Student: The binder covers a largely greasy patch of helices and neighbouring loops on an excisionase-family DNA binding domain-containing protein from Methylobacterium pseudosasicola.

The target is: MTANERGQTGAKTISVEEAGRWLGVSRNTAYEAAGRGEIPTIKIGRLLRVPVAPFERMLGLSANSAEAA

The starting antibody Fv is: VH: EVQLVQSGPELKKPGASVKVSCKASGYNFTDHAINWVRQAPGQGLEWMGWIVPKVGKSTYADDFKGRFVFSLDTSVSTAYLQISSLKAEDTAVYYCERPGVYSNWGQGTLVTVSS VL: DIQVTQSPSSLSASVGDRVTITCITSTDVGSKLNWYQQKPGKVPKLLISGASTLQPGVPSRFSGSGSGTDFTLTISSLQPEDVATYYCLQYNYLPLTFGQGTKVEIK

Predicted complex (target, then binder):
């Protein structure tokens, strides 16, 4: 499991598969959802990554204004 | 104002099923996950898992994979917990919670399982 | 699963005492640890999010500190209304895991 921590240089990301585990879906389903824009993604080279901050906001785990909570 | 209102207490016999409801109001239901948390009498809090309305899928802690099923009806902003094949050790208060910094708890539903 | 161990399991203190409750996680959870208060007969209430962020409406005598594996909830001056069981929750890894709770009573 990759780091979910903020505060490092640059934005943290997790794999699409790991985002899928938090959502309760398979790897394939997670990639399909990412392709439809249902999971936030950015492209880093050839890799599709899930930025942790938008993902946590999508789940309601952190504040919409991010740092205010 | 945000509210999570749960269905009333249940008295069941071993082997029966129960369905607990959790009706949300005061926020956009699909913007937040819903936690389910168990508290057996005199015991601590135990995370059972959660359901993500945006996707309609659930994640369960290992002890709750099987007889425990989370579901939704988004048309009425309601989450459900169904427990099948009830056992005496399922006797507990079951809470729904909007998790994270916007934490808001339902009032809890006591499920009592006895002969 | 991440284990979360609270200390002490229970304590009894006088009004005005400084009370410290600790939470130790088996793996580094960063700052992703919450503190909850459950008064007798009531539902739990979030006090502290993200290890140290005091929730709106929570009295300033409550504070949280720590990161990584060692976390502390402090009540600077215990009041009668602080009688409750306190729980920590790590949310860095699935499954989410609560500590076993610390029951706080007045002598």
């Amino acid at each position: 499991m990759t780091a979910n921590e903020r505060g490092q240089t640059g934005a943290k990301t997790i794999s699409v598969e790991e985002a899928g585990r938090w959502l309760g879906v398979s790897r394939n389903t997670a990639y399909e959802a990412a392709g439809r824009g249902e999971i936030p993604t950015i492209k880093i080279g050839r890799l599709l990554r899930v930025p942790v901050a938008p993902f946590e906001r999508m789940l309601g785990l952190s504040a919409n204004s991010a740092e205010a909570a | 104002e945000v509210q999570l209102v749960q269905s009333g207490p249940e008295l069941k016999k071993p082997g029966a099923s129960v369905k607990v409801s959790c009706k949300a109001s005061g926020y956009n239901f699909t913007d937040h996950a819903i936690n389910w948390v168990r508290q057996a009498p005199g015991q601590g809090l135990e995370w059972m898992g959660w359901i993500v309305p945006k996707v309609g899928k659930s994640t369960y802690a290992d002890d709750f994979k099987g007889r425990f099923v989370f579901s939704l009806d988004t048309s009425v902003s309601t989450a459900y917990l169904q427990i099948s094949s009830l056992k005496a050790e399922d006797t507990a208060v079951y809470y729904c919670e909007r998790p994270g910094v916007y934490s808001n708890w339902g009032q809890g539903t006591l499920v009592t399982v006895s002969s | 699963d991440i284990q979360v161990t609270q200390s002490p399991s229970s304590l009894s203190a006088s009004v005005g005492d400084r009370v410290t409750i600790t939470c130790i996680t088996s793996t580094d959870v960063g700052s992703k640890l919450n503190w909850y208060q459950q008064k007798p007969g009531k539902v739990p209430k979030l006090l502290i999010s993200g290890a140290s962020t005091l929730q709106p409406g929570v009295p300033s005598r409550f504070s949280g500190s720590g990161s990584g594996t060692d976390f502390t909830l402090t009540i600077s001056s215990l009041q009668p209304e602080d009688v409750a069981t306190y729980y920590c929750l790590q949310y860095n890894y699935l499954p989410l895991t609560f500590g076993q709770g610390t029951k706080v009573e007045i002598k």

How do they meet?

Tutor: All structures here are modelled, so every effect on binding is a prediction, not a measurement. HC and LC mark the binder's heavy and light chains, each numbered sequentially; residues with no chain label are the target's. HC Trp50 lies against Trp22, Leu59 and Leu61, while LC Leu94 and LC Leu96 also meet Trp22. HC Thr59 hydrogen-bonds to the nearby backbone, and LC Lys32 forms a salt bridge with Glu56.

Student: The first mutant has HC Lys54→Phe and HC Ser58→Glu. The lysine rests on Met58, and the serine grazes Leu23 and Gly24. What happens?

Tutor: It comes out behind in the prediction, so the start remains the parent, our running best. No reliable pose emerges. Losing a positive charge while adding a negative one may hurt, but neither edit can be singled out.

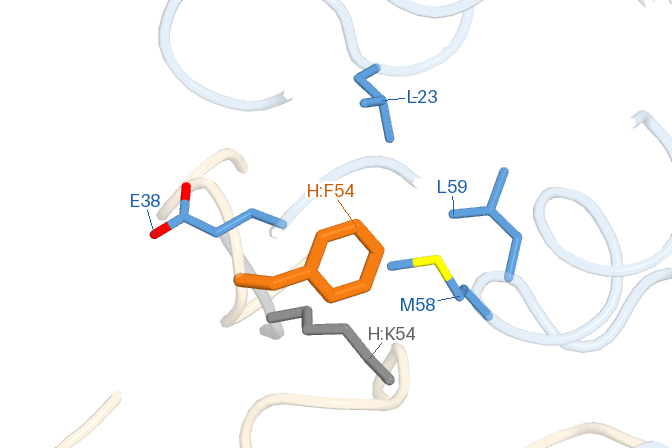
HC Lys54→Phe near Leu23, Glu38, Met58 and Leu59, with the old side chain gray, the new one orange and target residues blue. Only one of the repeated predictions is pictured each time, with dashes for its possible hydrogen bonds; the description keeps to bonds found in a majority of the models.

Student: What about HC Lys54→Gly, at that Met58 contact, with LC Asn92→Tyr, where the asparagine brushes Met1 and Trp22?

Tutor: That is a predicted loss, again without a trustworthy pose. Glycine presumably gives up the packing on Met58, though the tyrosine could also be responsible.

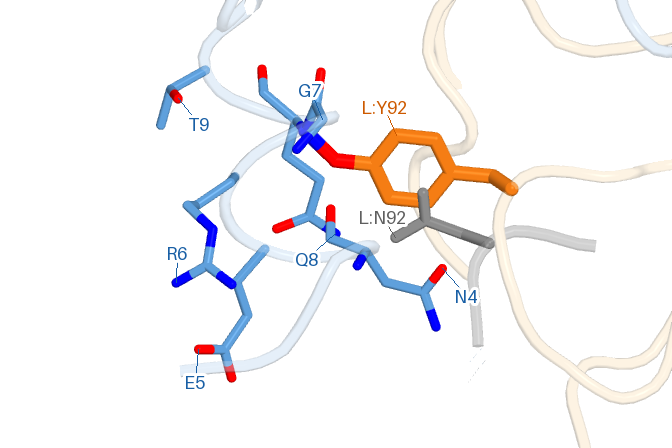
LC Asn92→Tyr with the target stretch from Asn4 to Thr9.

Student: HC His32 only skims Gly60. How does HC His32→Asn fare?

Tutor: It is predicted to bind more tightly and becomes the parent. The asparagine hydrogen-bonds to the Arg57 backbone and sits against Gly60. Elsewhere, HC Val101 gains a backbone hydrogen bond with Gly60, HC Tyr102 meets Asn64, and LC Asn92 meets Met1. A compact amide probably suits this helix end, where backbone groups are free to take partners.

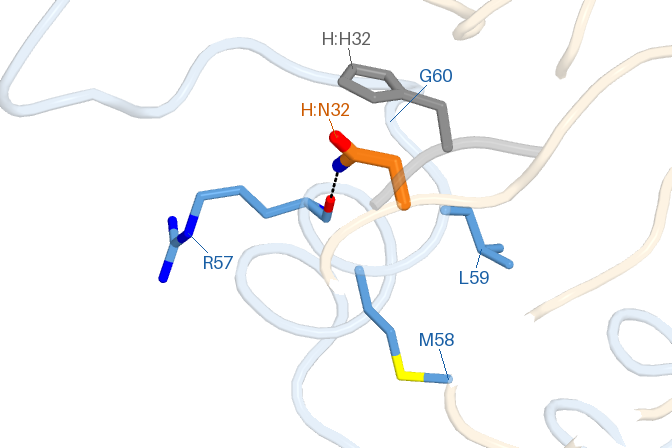
HC His32→Asn beside Arg57, Met58, Leu59 and Gly60.

Student: Next are HC Lys57→Met and HC Val101→Tyr. The lysine touches Val25; the valine, besides bonding to Gly60, lies on Ser62 and Ala63.

Tutor: The pair gives a predicted gain, and both edits carry forward. Methionine covers Leu23 as well as Val25, and tyrosine lies along Ala63, Asn64 and Ser65, while HC Tyr102 leaves Asn64. An uncharged, flexible chain plausibly suits the greasy patch, and a ring offers the loop more surface, but their shares are unknown.

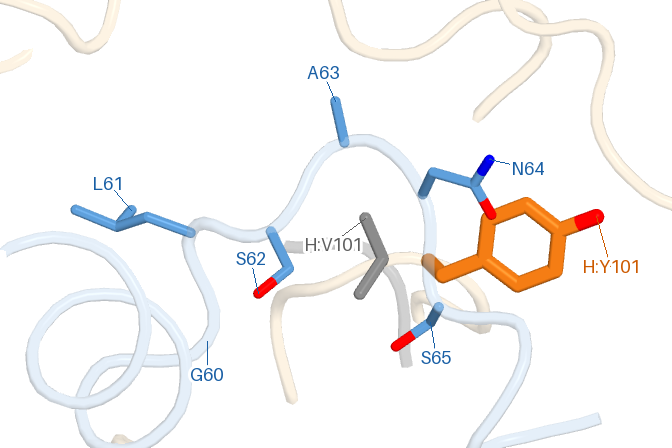
HC Val101→Tyr along the target loop from Gly60 to Ser65.

Student: Now take HC Asn32→Ser, HC Gly100→Phe and LC Asn92→Arg. In this parent, HC Asn32 lightly contacts Arg57, Met58 and Gly60, the glycine bonds to Gly60's backbone, and LC Asn92 nestles against Met1 and hydrogen-bonds to it.

Tutor: This mutant is predicted to bind more weakly. Serine only grazes Met58, phenylalanine rests on Gly60 and Leu61 without the backbone bond, and arginine bonds to Thr2 instead. The added packing may not repay the disturbed hydrogen bonds.

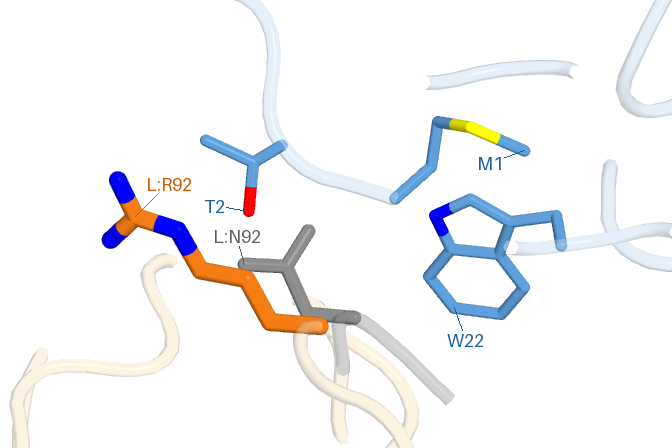
LC Asn92→Arg near Met1, Thr2 and Trp22.

Student: And HC Val52→Tyr with HC Met57→Tyr? Both old residues touch Leu23, the valine also meeting Met58 and the methionine Val25.

Tutor: They fall behind in the prediction. Both rings keep those contacts, and HC Tyr57 adds Thr29 and a hydrogen bond to Arg36. However, LC Ser49 loses its hold on Ala63, so the extra bulk may shift the binder at a cost elsewhere.

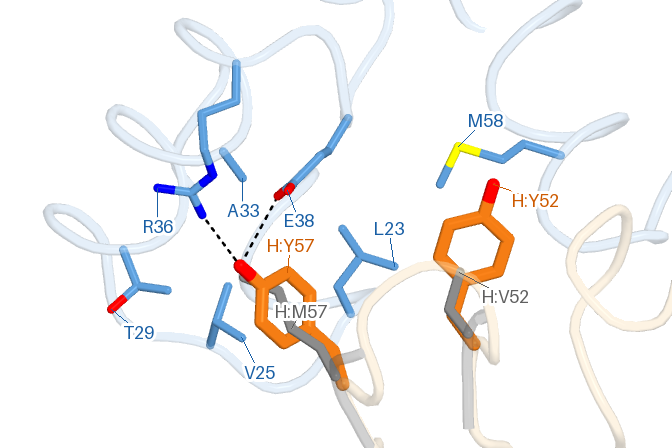
HC Val52→Tyr and HC Met57→Tyr with Leu23, Val25, Thr29, Arg36 and Met58.

Student: Consider HC Asn32→Glu, HC Tyr102→Thr and LC Asn92→Pro. The asparagines sit as before, by Arg57 and on Met1 respectively, and the tyrosine has no lasting contact.

Tutor: The result is a predicted loss. Glutamate brushes Arg57 and Met58 without forming a salt bridge, threonine finds no partner, and proline retains only the backbone-to-backbone bond with Met1. Losing the light-chain amide's contacts may contribute.

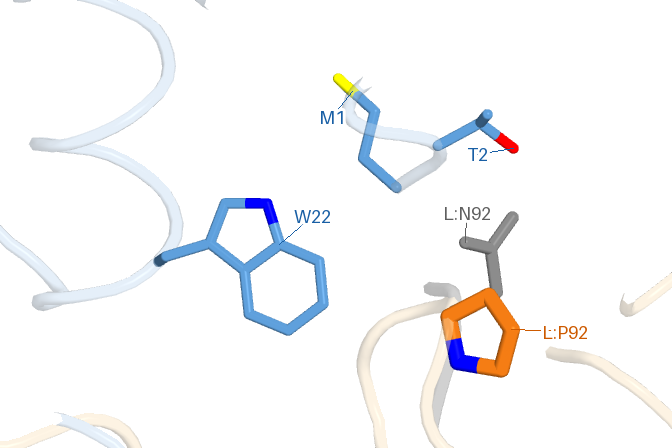
LC Asn92→Pro beside Met1, Thr2 and Trp22.

Student: What of HC Pro99→Glu, HC Tyr101→Arg and LC Ser49→Asn? Proline leans on Gly60, tyrosine spans Ala63 to Ser65, and the framework serine touches Ala63 and bonds to its backbone.

Tutor: Weaker binding is predicted. Glutamate reaches Leu61, but arginine keeps only Ala63, asparagine merely skims Asn64, and HC Gly100 loses its bond to Gly60. A looser grip on this loop is the likely cause.

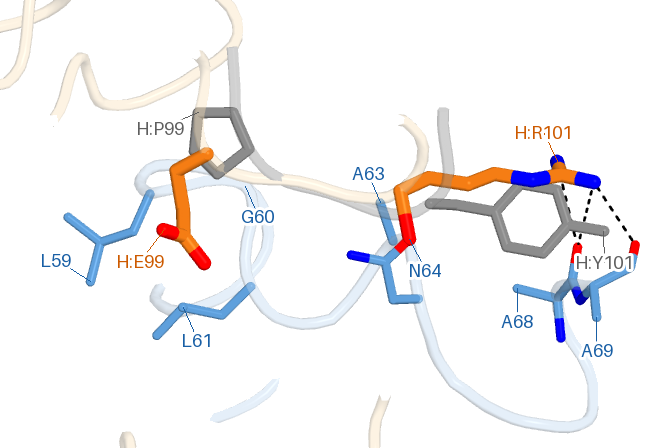
HC Pro99→Glu and HC Tyr101→Arg with Gly60, Leu61, Ala63 and Asn64.

Student: Suppose HC Tyr101→Thr replaces that same ring, alongside HC Ser58→Tyr at the fringe of Leu23 and Gly24.

Tutor: That mutant comes out behind in the prediction. The new tyrosine makes a backbone bond with Leu23, but threonine touches only Asn64, and LC Ser49 lets go of Ala63. Threonine may be too small to stand in for the ring.

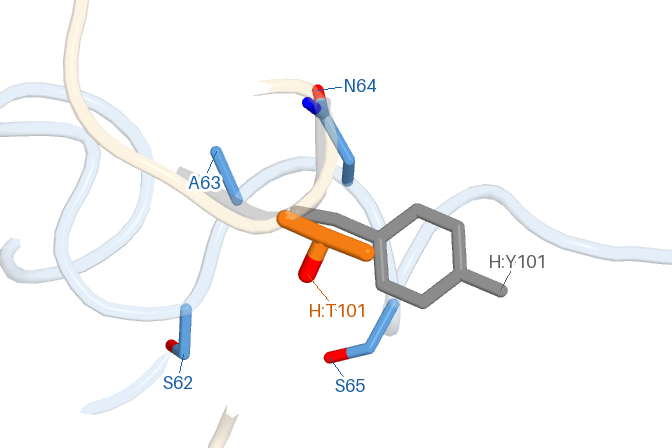
HC Tyr101→Thr near Ser62, Ala63, Asn64 and Ser65.

Student: How about HC Pro99→Gly, HC Gly100→Glu and LC Ser31→Thr? The proline and glycine both engage Gly60; the serine has no regular partner.

Tutor: This one comes out ahead in the prediction and is the new parent. HC Gly99 only grazes Leu59 and Gly60, while HC Glu100 keeps the Gly60 backbone bond and adds packing against Leu61. HC Tyr101 trades Asn64 and Ser65 for Leu61 and its own backbone bond to Gly60, although LC Ser49 loses its bond to Ala63. LC Thr31 stays clear. Removing proline may let the binder's loop settle more snugly, but no edit is isolated.

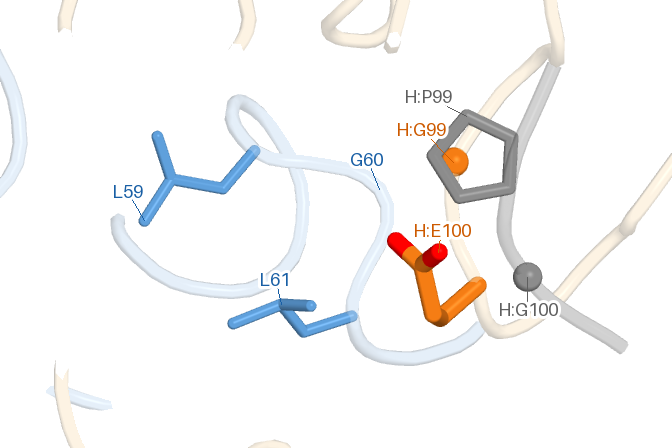
HC Pro99→Gly and HC Gly100→Glu near Leu59, Gly60 and Leu61, with the two binders overlaid.

Student: HC Lys54 still rests on Met58. What does HC Lys54→Arg do?

Tutor: It comes out about level in the prediction, so lysine stays. Arginine keeps Met58 and adds a hydrogen bond to the Glu38 backbone, with no evident benefit. Either long, positive side chain seems to serve.

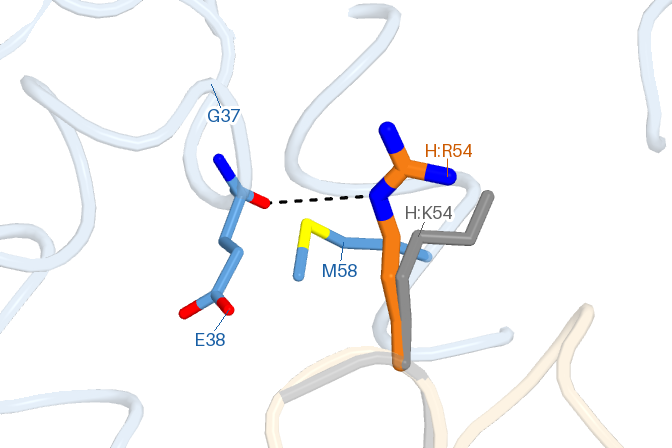
HC Lys54→Arg with Gly37, Glu38 and Met58.

Student: Then come HC Ala33→Asn, HC Arg98→Lys and LC Asn92→Lys. Alanine bonds to Met58's backbone and sits on Leu59, arginine grazes Glu67, and asparagine now just brushes Met1, Thr2 and Trp22.

Tutor: They bring a large predicted loss. HC Asn33 touches Leu59 and bonds to its backbone, HC Lys98 has no stable contact, and LC Lys92 engages Met1 and Thr2. Meanwhile HC Asn32 loses Arg57 and Gly60, and HC Val55 loses Leu23. Enlarging the alanine may dislodge its neighbour, though the other edits could matter too.

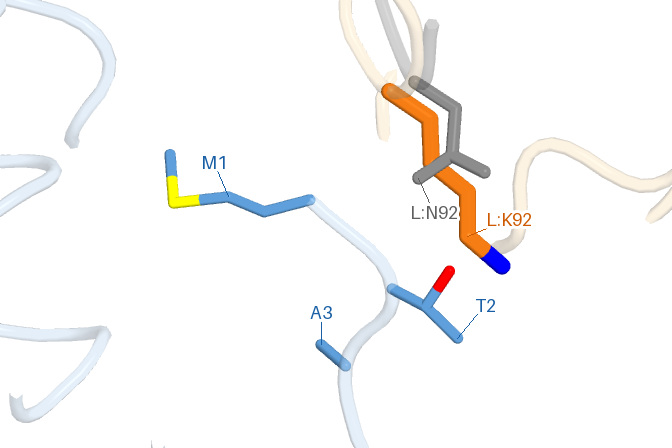
LC Asn92→Lys beside Met1, Thr2 and Ala3.

Student: What follows from HC Trp50→Ile with LC Tyr93→Trp? HC Trp50 contacts Trp22, Leu59 and Leu61 and bonds to Trp22's backbone; the tyrosine hardly reaches Thr2 and Trp22.

Tutor: The mutant is predicted to bind far more weakly, and its placement is uncertain. Isoleucine lacks both the broad ring and its hydrogen-bond donor, which probably hollows out the centre of the interface.

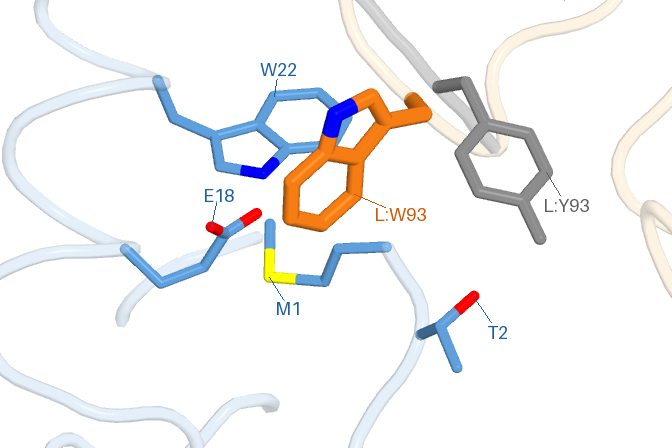
LC Tyr93→Trp overlaid on the parent's pose, with Met1, Thr2, Glu18 and Trp22.

Student: And if HC Trp50→Ile comes with HC Asp31→Val and LC Leu94→Asp? The old aspartate skims Arg57 and Met58, and the leucine presses on Trp22.

Tutor: It lands far behind in the prediction, with no dependable pose. The shared edit casts suspicion on losing HC Trp50, although it never occurs alone. A charge against Trp22 is probably unwelcome too.

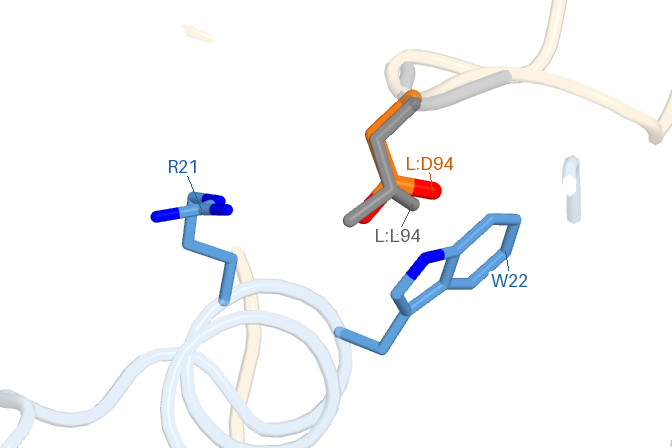
LC Leu94→Asp overlaid on the parent's pose, with Arg21 and Trp22.

Student: LC Thr53 makes no consistent contact. Does LC Thr53→Ser matter?

Tutor: Predicted binding is essentially unchanged, and the parent stays. Serine is equally unengaged, though LC Tyr91 picks up Leu61. That seems reasonable for a conservative swap away from the target.

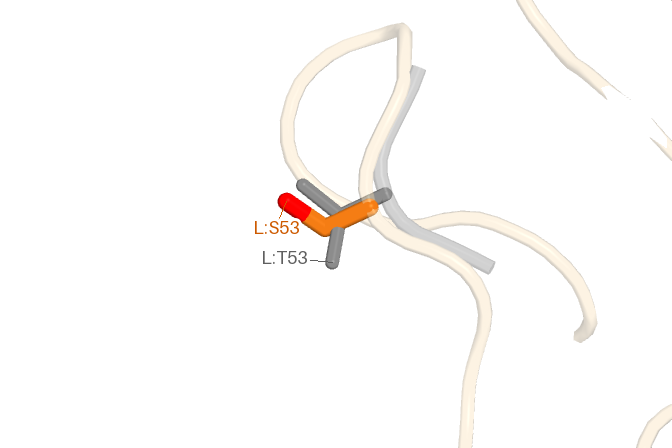
LC Thr53→Ser, with no target residue near enough to draw.

Student: What about HC Thr59→Asn and LC Tyr91→Phe? Threonine bonds to the backbone of Trp22, Leu23 and Gly24; tyrosine lightly touches Met1, Trp22 and Leu61.

Tutor: The prediction is roughly a tie, so neither is kept. Asparagine bonds to the backbone of Arg21 and Trp22 and rests on Gly24, while phenylalanine still grazes Trp22 and Leu61. Another small polar residue apparently does the threonine's job, and the tyrosine hydroxyl looks dispensable.

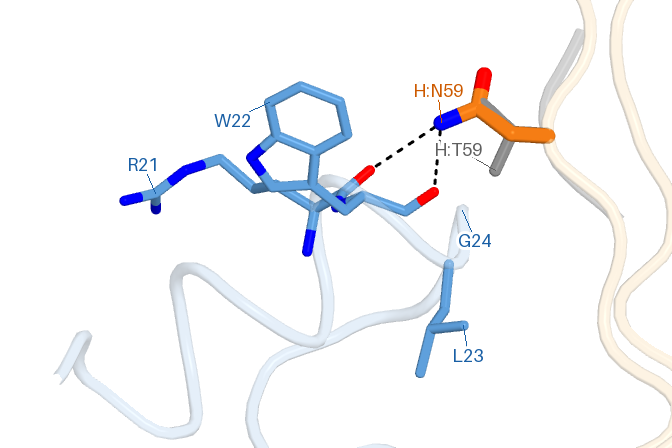
HC Thr59→Asn along Arg21, Trp22, Leu23 and Gly24.

Student: Which design is best overall?

Tutor: The one carrying HC His32→Asn, HC Lys57→Met, HC Pro99→Gly, HC Gly100→Glu, HC Val101→Tyr and LC Ser31→Thr. It comes out far ahead of the start in the prediction, with moderate confidence in its interface.

Its sequence is: VH: EVQLVQSGPELKKPGASVKVSCKASGYNFTDNAINWVRQAPGQGLEWMGWIVPKVGMSTYADDFKGRFVFSLDTSVSTAYLQISSLKAEDTAVYYCERGEYYSNWGQGTLVTVSS VL: DIQVTQSPSSLSASVGDRVTITCITSTDVGTKLNWYQQKPGKVPKLLISGASTLQPGVPSRFSGSGSGTDFTLTISSLQPEDVATYYCLQYNYLPLTFGQGTKVEIK

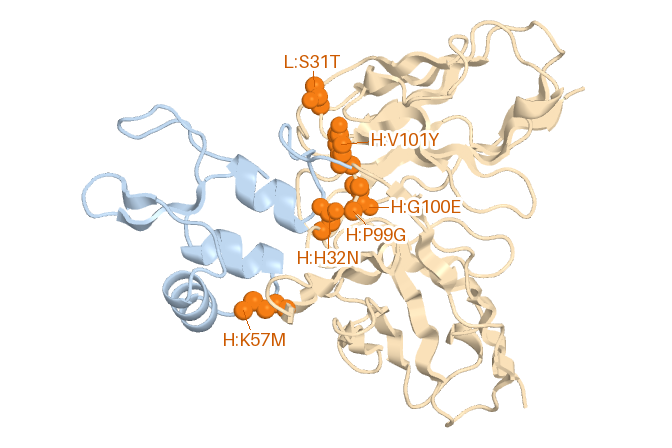
The whole final complex, with the target pale blue, the binder pale orange and side chains that differ from the start as orange spheres.

Student: So what does this target want from a binder?

Tutor: The predictions favor a hydrophobic centre: HC Trp50 against Trp22, Leu59 and Leu61, LC Leu94 on Trp22, and modest nonpolar side chains, HC Val52, HC Val55 and HC Met57, around Leu23. They favor small polar partners for exposed target backbone, with asparagine at HC 32, the only edit to give a predicted gain alone, and threonine or asparagine at HC 59. The loop from Gly60 to Ala63 is best met by HC Glu100 and HC Tyr101, following a flexible HC Gly99. At the rim, lysine or arginine at HC 54 covers Met58, and LC Lys32 pairs with Glu56.

On the less certain evidence of combined edits, they disfavor replacing HC Trp50 or HC Tyr101, charging LC Leu94, enlarging HC Ala33, and putting rings at both HC 52 and HC 57. New contacts seem to help most when the hold on the hydrophobic patch and the Gly60 backbone is preserved.